# Changing a minibinder against LigA, one mutant at a time

The target was the LigA protein from Actinomycetes.

Target sequence: MGYEDEVASVVAARRDELEADLEAAKRVAESLRAQLAEADRRVQTFEALLAFDANAVRPPAELSVGHVTLHAAMQMVLADAPNRMMRPADLAAAIHARGLYRMRDGRAVETQQIHARVGNYENLFAREGTFIKLK

Starting minibinder: NSLSEGEEITVELLEDGRPEVESINPEDIGDFFPVLLKVTRNGVESFVIILTDENGEPYQFTVSGISDEEYRENVKEYVLKALDEVRYLQSQ

All structures here were modelled, and every binding outcome is a prediction drawn from them, not a measurement.

## 1. L13Q + I24K + L37W

With L13Q + I24K + L37W, predicted binding was greatly reduced, and the model could not place the binder reliably. Binder strand residues L13 and L37 had rested on a target helix, L13 against T45 and L37 against L49 and F52, while loop residue I24 only grazed target N120. Added polarity or bulk may have spoiled that largely nonpolar fit.

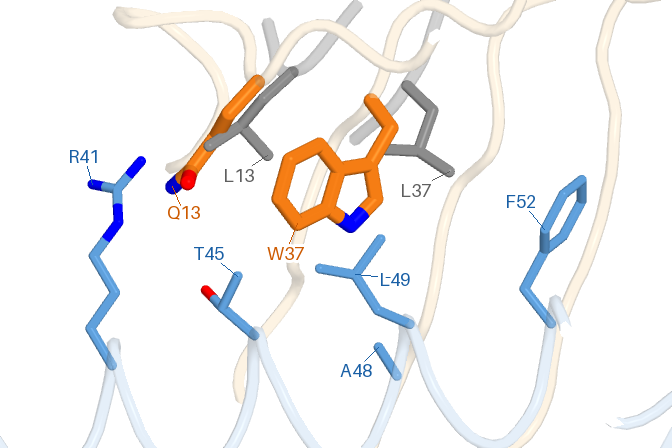
L37W and L13Q near target T45, L49 and F52, with old side chains in gray, new ones in orange and target residues in blue. In every panel, a dashed line is a polar contact in that particular model; some don't hold up in repeat predictions, and the text doesn't count them.

## 2. S64L + E77W

S64L + E77W ranked far lower than the starting design, with no dependable pose. Binder loop residue S64 had touched target P60. E77, on the binder's second helix, had been much busier: it lay against target T69 and H71, hydrogen-bonded to Y121 and the L70 backbone, and formed a salt bridge with R117. Tryptophan cannot supply that charge, a plausible reason for the drop.

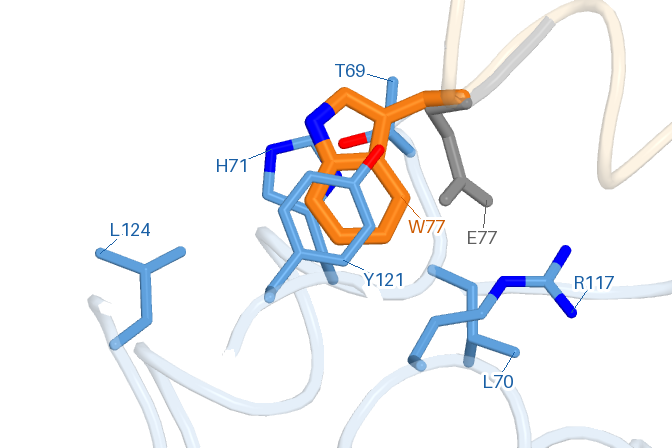
E77W, laid onto the earlier pose, near target T69, H71, R117 and Y121.

## 3. F33N + T62V

F33N + T62V was predicted to be neutral, so the starting design remained the running best. On the binder's strands, N33 gave up phenylalanine's contact with target R41 but hydrogen-bonded to Q44, and V62 gained contact with target P60 and E62 and backbone bonds to A61 and L63. Hydrogen bonds were lost elsewhere, including binder K81 to target Y101, so gains and losses may have cancelled.

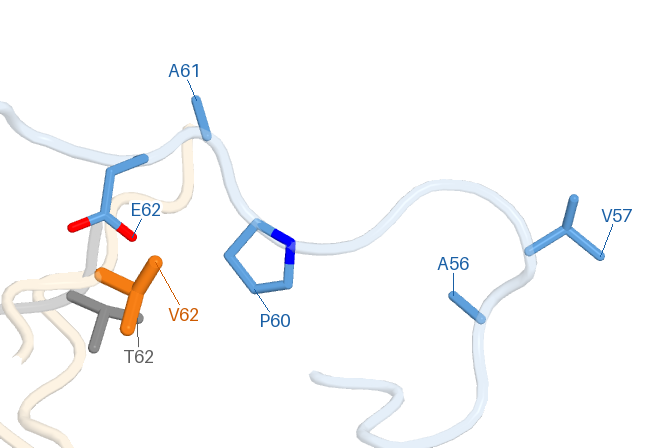
T62V beside target P60, A61 and E62.

## 4. L80E + Y88L

The mutant L80E + Y88L came out far behind in the prediction, and its placement was uncertain. On the binder's second helix, L80 had lain against target R117 and N120, while Y88 had covered target M103, D105 and R107 and hydrogen-bonded to D105. Either charging the leucine site or removing the ring could have been costly.

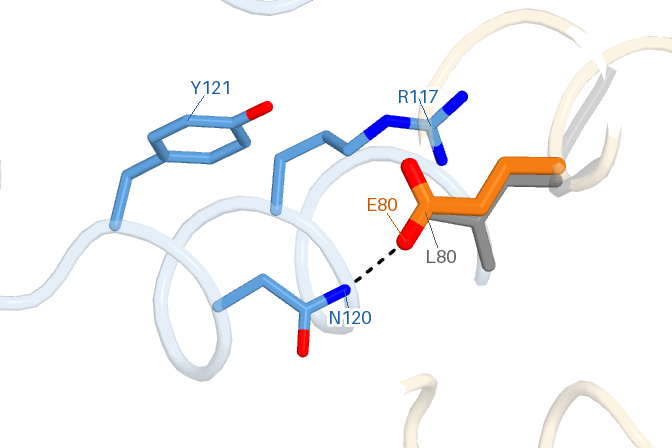
L80E near target R117, N120 and Y121.

## 5. N25Q + K76Y + E77D

N25Q + K76Y + E77D was predicted to be strongly deleterious and yielded no trustworthy complex. Binder loop residue N25 had hydrogen-bonded to target G119 and N120, and helix residue K76 to the N120 backbone. Hydrogen bonds depend on reach and angle, so altering both while shortening E77 probably disturbed a closely fitted polar patch.

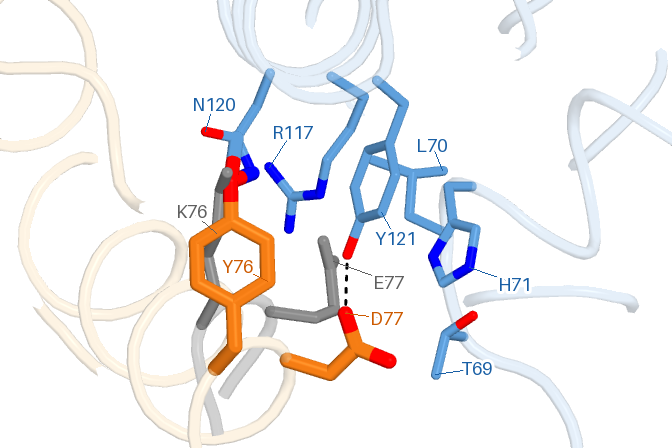
E77D and K76Y near target H71, R117, N120 and Y121.

## 6. F33N + E77D + L80F

F33N + E77D + L80F was predicted to bind worse. Binder N33 again bonded to target Q44, and F80 kept leucine's neighbors, target R117 and N120. The shorter D77 still reached target T69 and Y121 but lost H71, the L70 backbone bond and the R117 salt bridge. That suggested length mattered as well as charge, although the change was not tested alone.

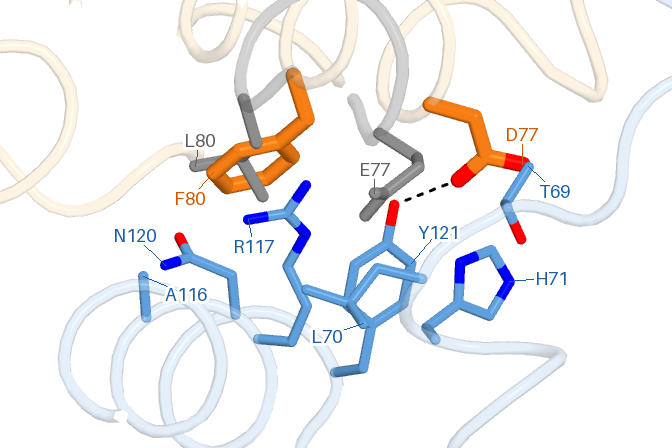
E77D and L80F with target T69, R117, N120 and Y121.

## 7. S64N + D84Y

Predicted binding fell sharply with S64N + D84Y, and no convincing pose emerged. Binder D84, on the second helix, had hydrogen-bonded to target Q113 and formed another salt bridge with R117. Losing that acid seemed a likelier cause than the modest change at loop position 64.

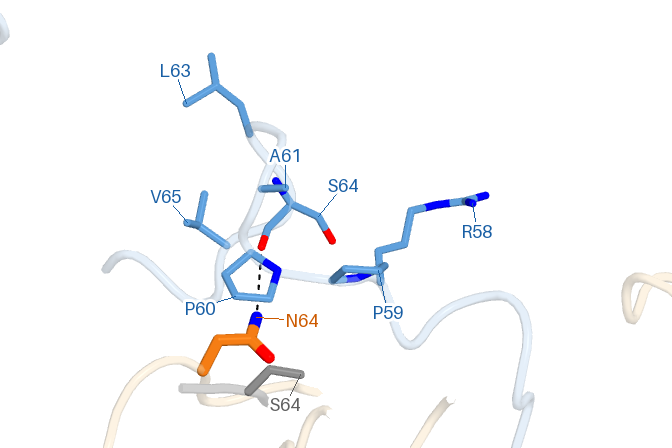
S64N near target R58, P60 and L63.

## 8. E77P + Y88Q

E77P + Y88Q ranked far lower, leaving the binding mode unresolved. Proline removed the binder acid facing target R117, and it also tends to distort helices. Glutamine took away the ring that had covered target M103 and R107, so either change could have contributed.

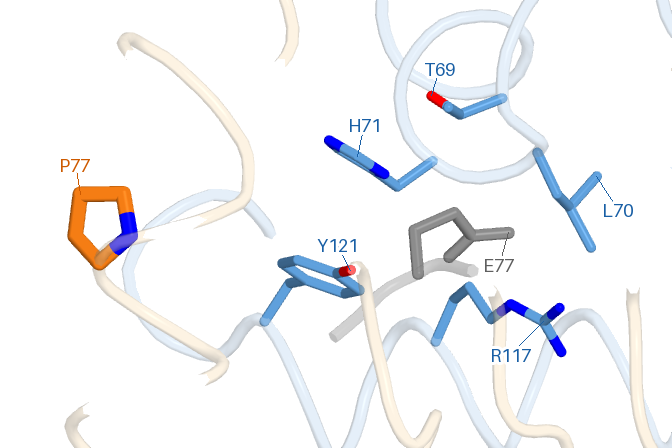
E77P, laid onto the earlier pose, near target L70, H71 and R117.

## 9. G17L + F61Y + L83I

With G17L + F61Y + L83I, predicted binding was improved, and all three changes entered the running best. Binder strand residue F61 had only brushed target R104, whereas Y61 settled against it, and the backbone of binder T62 gained a hydrogen bond to the same arginine. Tyrosine suits arginine, offering both a flat face and a hydroxyl.

Helix positions 17 and 83 had no steady target contact before or after, but could have acted through the binder's fold. The gain came despite binder Y88 losing its contact with target D105.

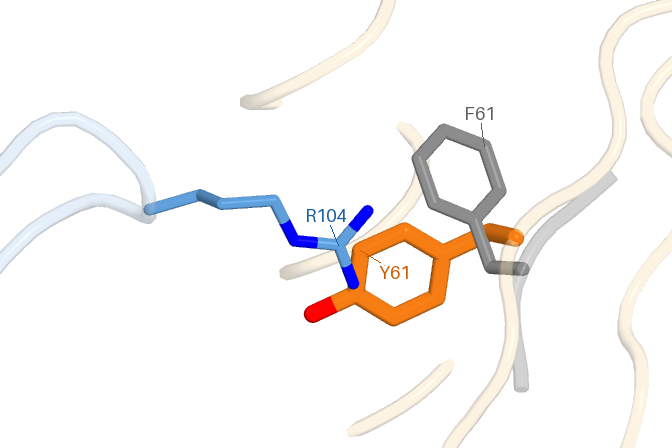
F61Y beside target R104.

## 10. Q60K + T62V

Q60K + T62V was predicted to bind far worse than the new running best, with no reliable pose. Binder strand residue Q60 had lain against target F52 and D53 and hydrogen-bonded to the D53 backbone. Since T62V had been tolerated in mutant 3, suspicion fell on the lysine, though position 62 had since acquired its backbone bond to target R104.

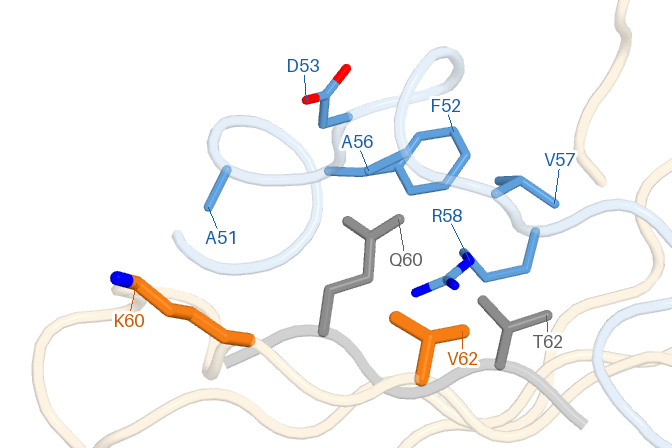
T62V and Q60K, laid onto the earlier pose, near target F52, D53 and V57.

## 11. L13Y + K81F

L13Y + K81F left predicted binding essentially unchanged and was not kept. Binder Y13 met target T45 as leucine had. On the second helix, F81 traded lysine's hydrogen bonds to target Y101 and the R102 backbone for nonpolar contact with Y101 and M103. Lysine therefore appeared replaceable there.

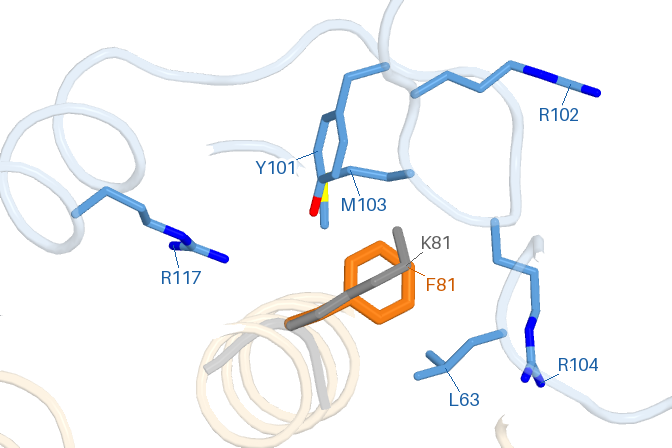
K81F near target Y101, R102 and M103.

## 12. F33Q + T62D

F33Q + T62D came out far behind in the prediction, and the model found no secure placement. Binder F33 had rested on target R41 and Q44, but polar asparagine had been tolerated there in mutant 3. Aspartate, which favors strands less than threonine or valine, may have unsettled binder position 62 and its backbone bond to target R104.

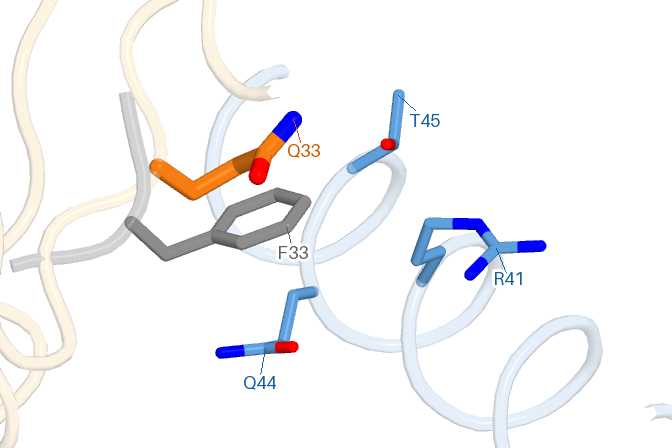
F33Q, laid onto the earlier pose, near target R41, Q44 and T45.

## 13. I50F + Y61Q

I50F + Y61Q was predicted to be deleterious, and the binder shifted. Its strand residue I50 had fitted against target A48 and F52; the larger F50 met T45, A48 and L49 instead, and binder L13 and V35 lost contacts with that helix. Binder Q61 also left target R104. Crowding at one site and the missing ring at the other could both have mattered.

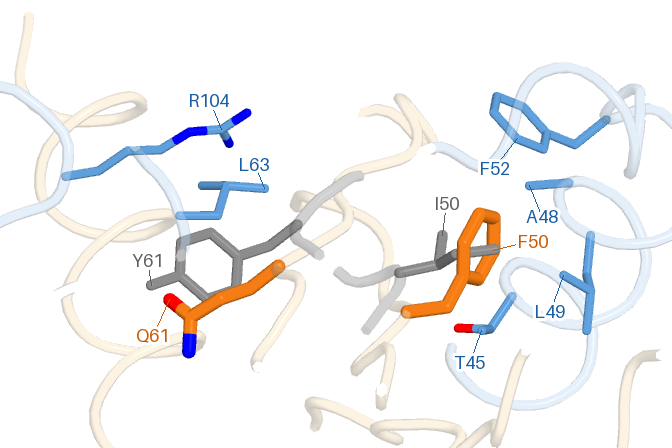
I50F and Y61Q with target A48, L49, F52 and R104.

## 14. I24V + E77R

Predicted binding was much reduced for I24V + E77R, which gave no credible pose. Valine only trimmed a binder loop residue at the fringe of target N120. Arginine, however, put a positive charge where binder E77 had paired with target R117, making repulsion the likelier explanation.

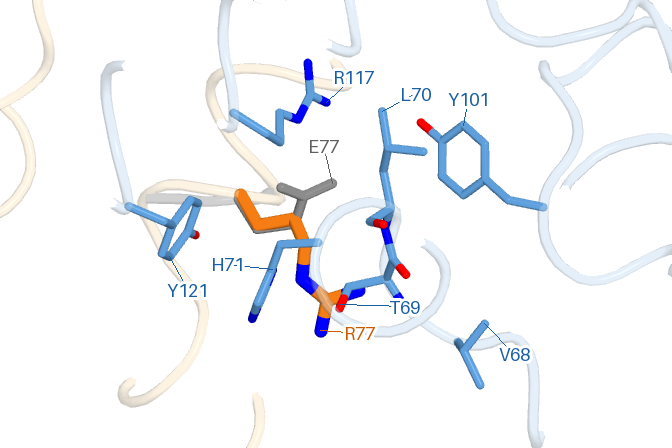
E77R, laid onto the earlier pose, near target H71, R117 and Y121.

## 15. S64D + K81D

S64D + K81D ranked higher and became the running best. Binder D81 gave up lysine's bond to the target R102 backbone but kept a hydrogen bond to Y101 and added a salt bridge with R117. It thus joined binder E77 and D84 around that arginine, while E77 gained a bond to target H71.

Binder D64 only skimmed target R58. Better charge matching at position 81 was the more visible explanation, though the two changes were not separated.

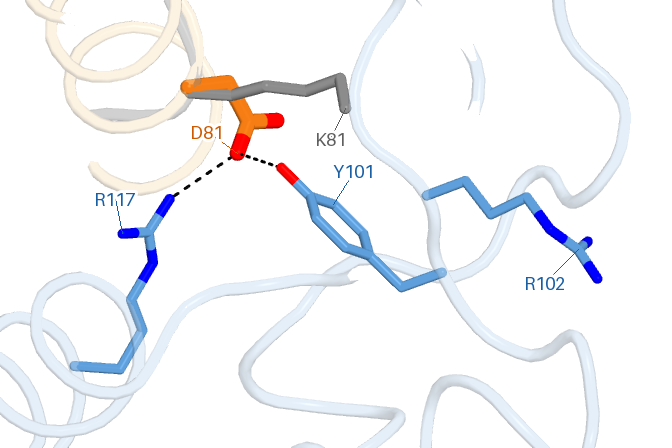
K81D with target Y101, R102 and R117.

## 16. P58H + Y88W

P58H + Y88W was predicted to be beneficial, and both changes were carried forward. Binder strand residue H58 kept proline's contact with target A51 and extended to E47. Binder W88 lay against target R107, as tyrosine had. Its broader ring may have suited the arginine's flat, charged end better, but the contacts did not show which change helped.

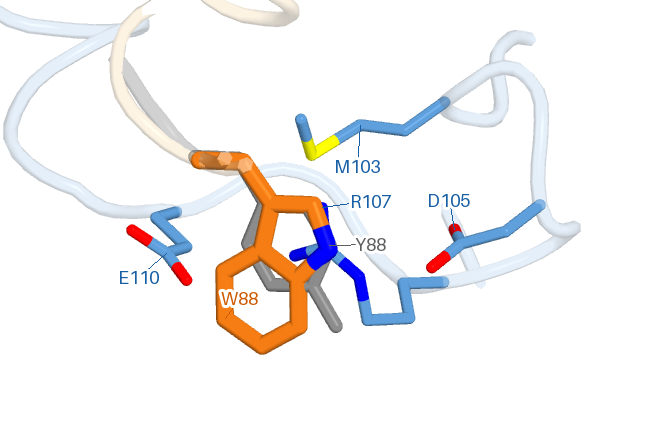
Y88W near target M103, D105 and R107.

## 17. L80W + E85V

L80W + E85V was predicted to bind far worse. Binder L80 had sat against target R117 and N120, and its helix neighbor E85 against M103 and R104, bonding to the R104 backbone. Neither replacement held a steady target contact, and binder N25 lost its bonds to target G119 and N120. Phenylalanine had kept the contacts at position 80, so tryptophan may have been too large, or the loss of E85 may have loosened the helix's hold.

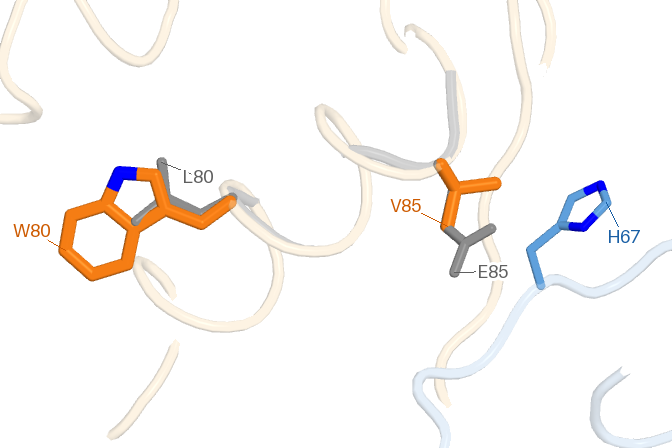
E85V and L80W, with the old binder laid onto the new pose, near target H67.

## 18. L3D + E77W

The mutant L3D + E77W ranked far lower. Binder loop residue L3 had only glanced off target N55, and D3 made no lasting contact. Binder W77 still touched target H71 and Y121 but lost the R117 salt bridge and the hydrogen bonds to L70 and H71. As in mutant 2, a large ring seemed a poor substitute for glutamate.

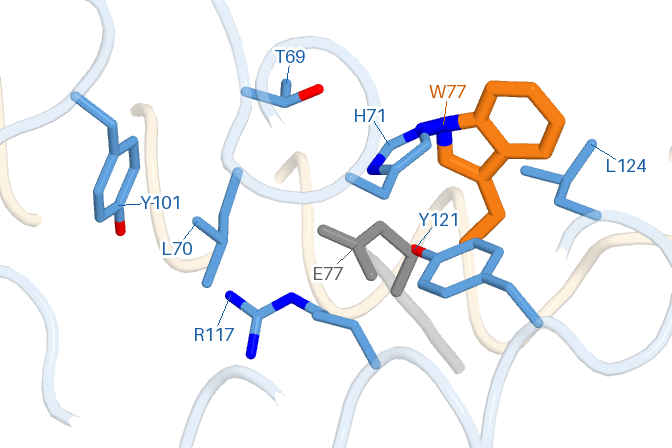
E77W with target L70, H71, R117 and Y121.

## 19. Q60K + N74S

Q60K + N74S was predicted to be strongly deleterious, and the pose moved. Binder K60 left target D53 for a salt bridge with E62 and backbone bonds to A61 and L63, while binder Y61 lost target R104. On the second helix, S74 no longer made asparagine's close contact with target T69 and H71. The new bonds apparently did not repay these losses, echoing the poor prediction for Q60K in mutant 10.

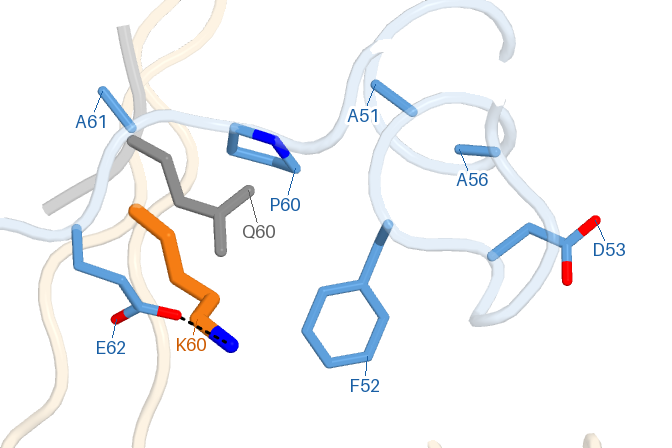
Q60K near target F52, D53, A61 and E62.

## What the predictions favored

The best design was mutant 16, carrying G17L + P58H + F61Y + S64D + K81D + L83I + Y88W. It ranked far higher than the start, with a confidently modelled interface.

Final sequence: NSLSEGEEITVELLEDLRPEVESINPEDIGDFFPVLLKVTRNGVESFVIILTDENGEHYQYTVDGISDEEYRENVKEYVLDAIDEVRWLQSQ

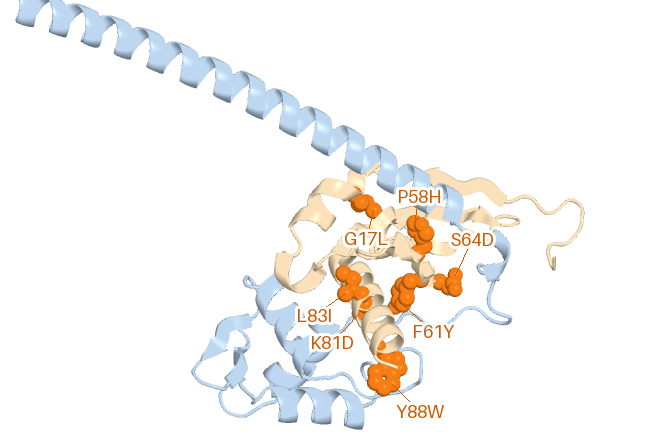
The final complex, with the target in pale blue, the binder in pale orange and side chains that differ from the start as orange spheres.

The predictions favored acids around target R117: glutamate at binder position 77, long enough to reach L70 and H71 too, and aspartates at 81 and 84. Every mutant that replaced E77 ranked lower, although each carried other changes. Nearby, binder N25, D28 and K76 supplied hydrogen bonds around target N120, with L80 fitted alongside.

Against the target helix bearing T45, A48, L49 and F52, the favored surface was compact and nonpolar, built from binder V11, L13, V35, L37, V39, V48 and I50. Binder H58 and Q60 extended it with polar side chains. Target R104 and R107 were best met by aromatic rings, Y61 and W88, supported at R104 by binder E85 and the T62 backbone.

Binder positions 13 and 33 allowed some latitude. The changes to avoid, judging from combined mutants, were positive charge at 60 or 77, bulky rings at 37 or 50, a large ring or a charge at 80, and removal of the acid at 84 or the rings at 61 and 88.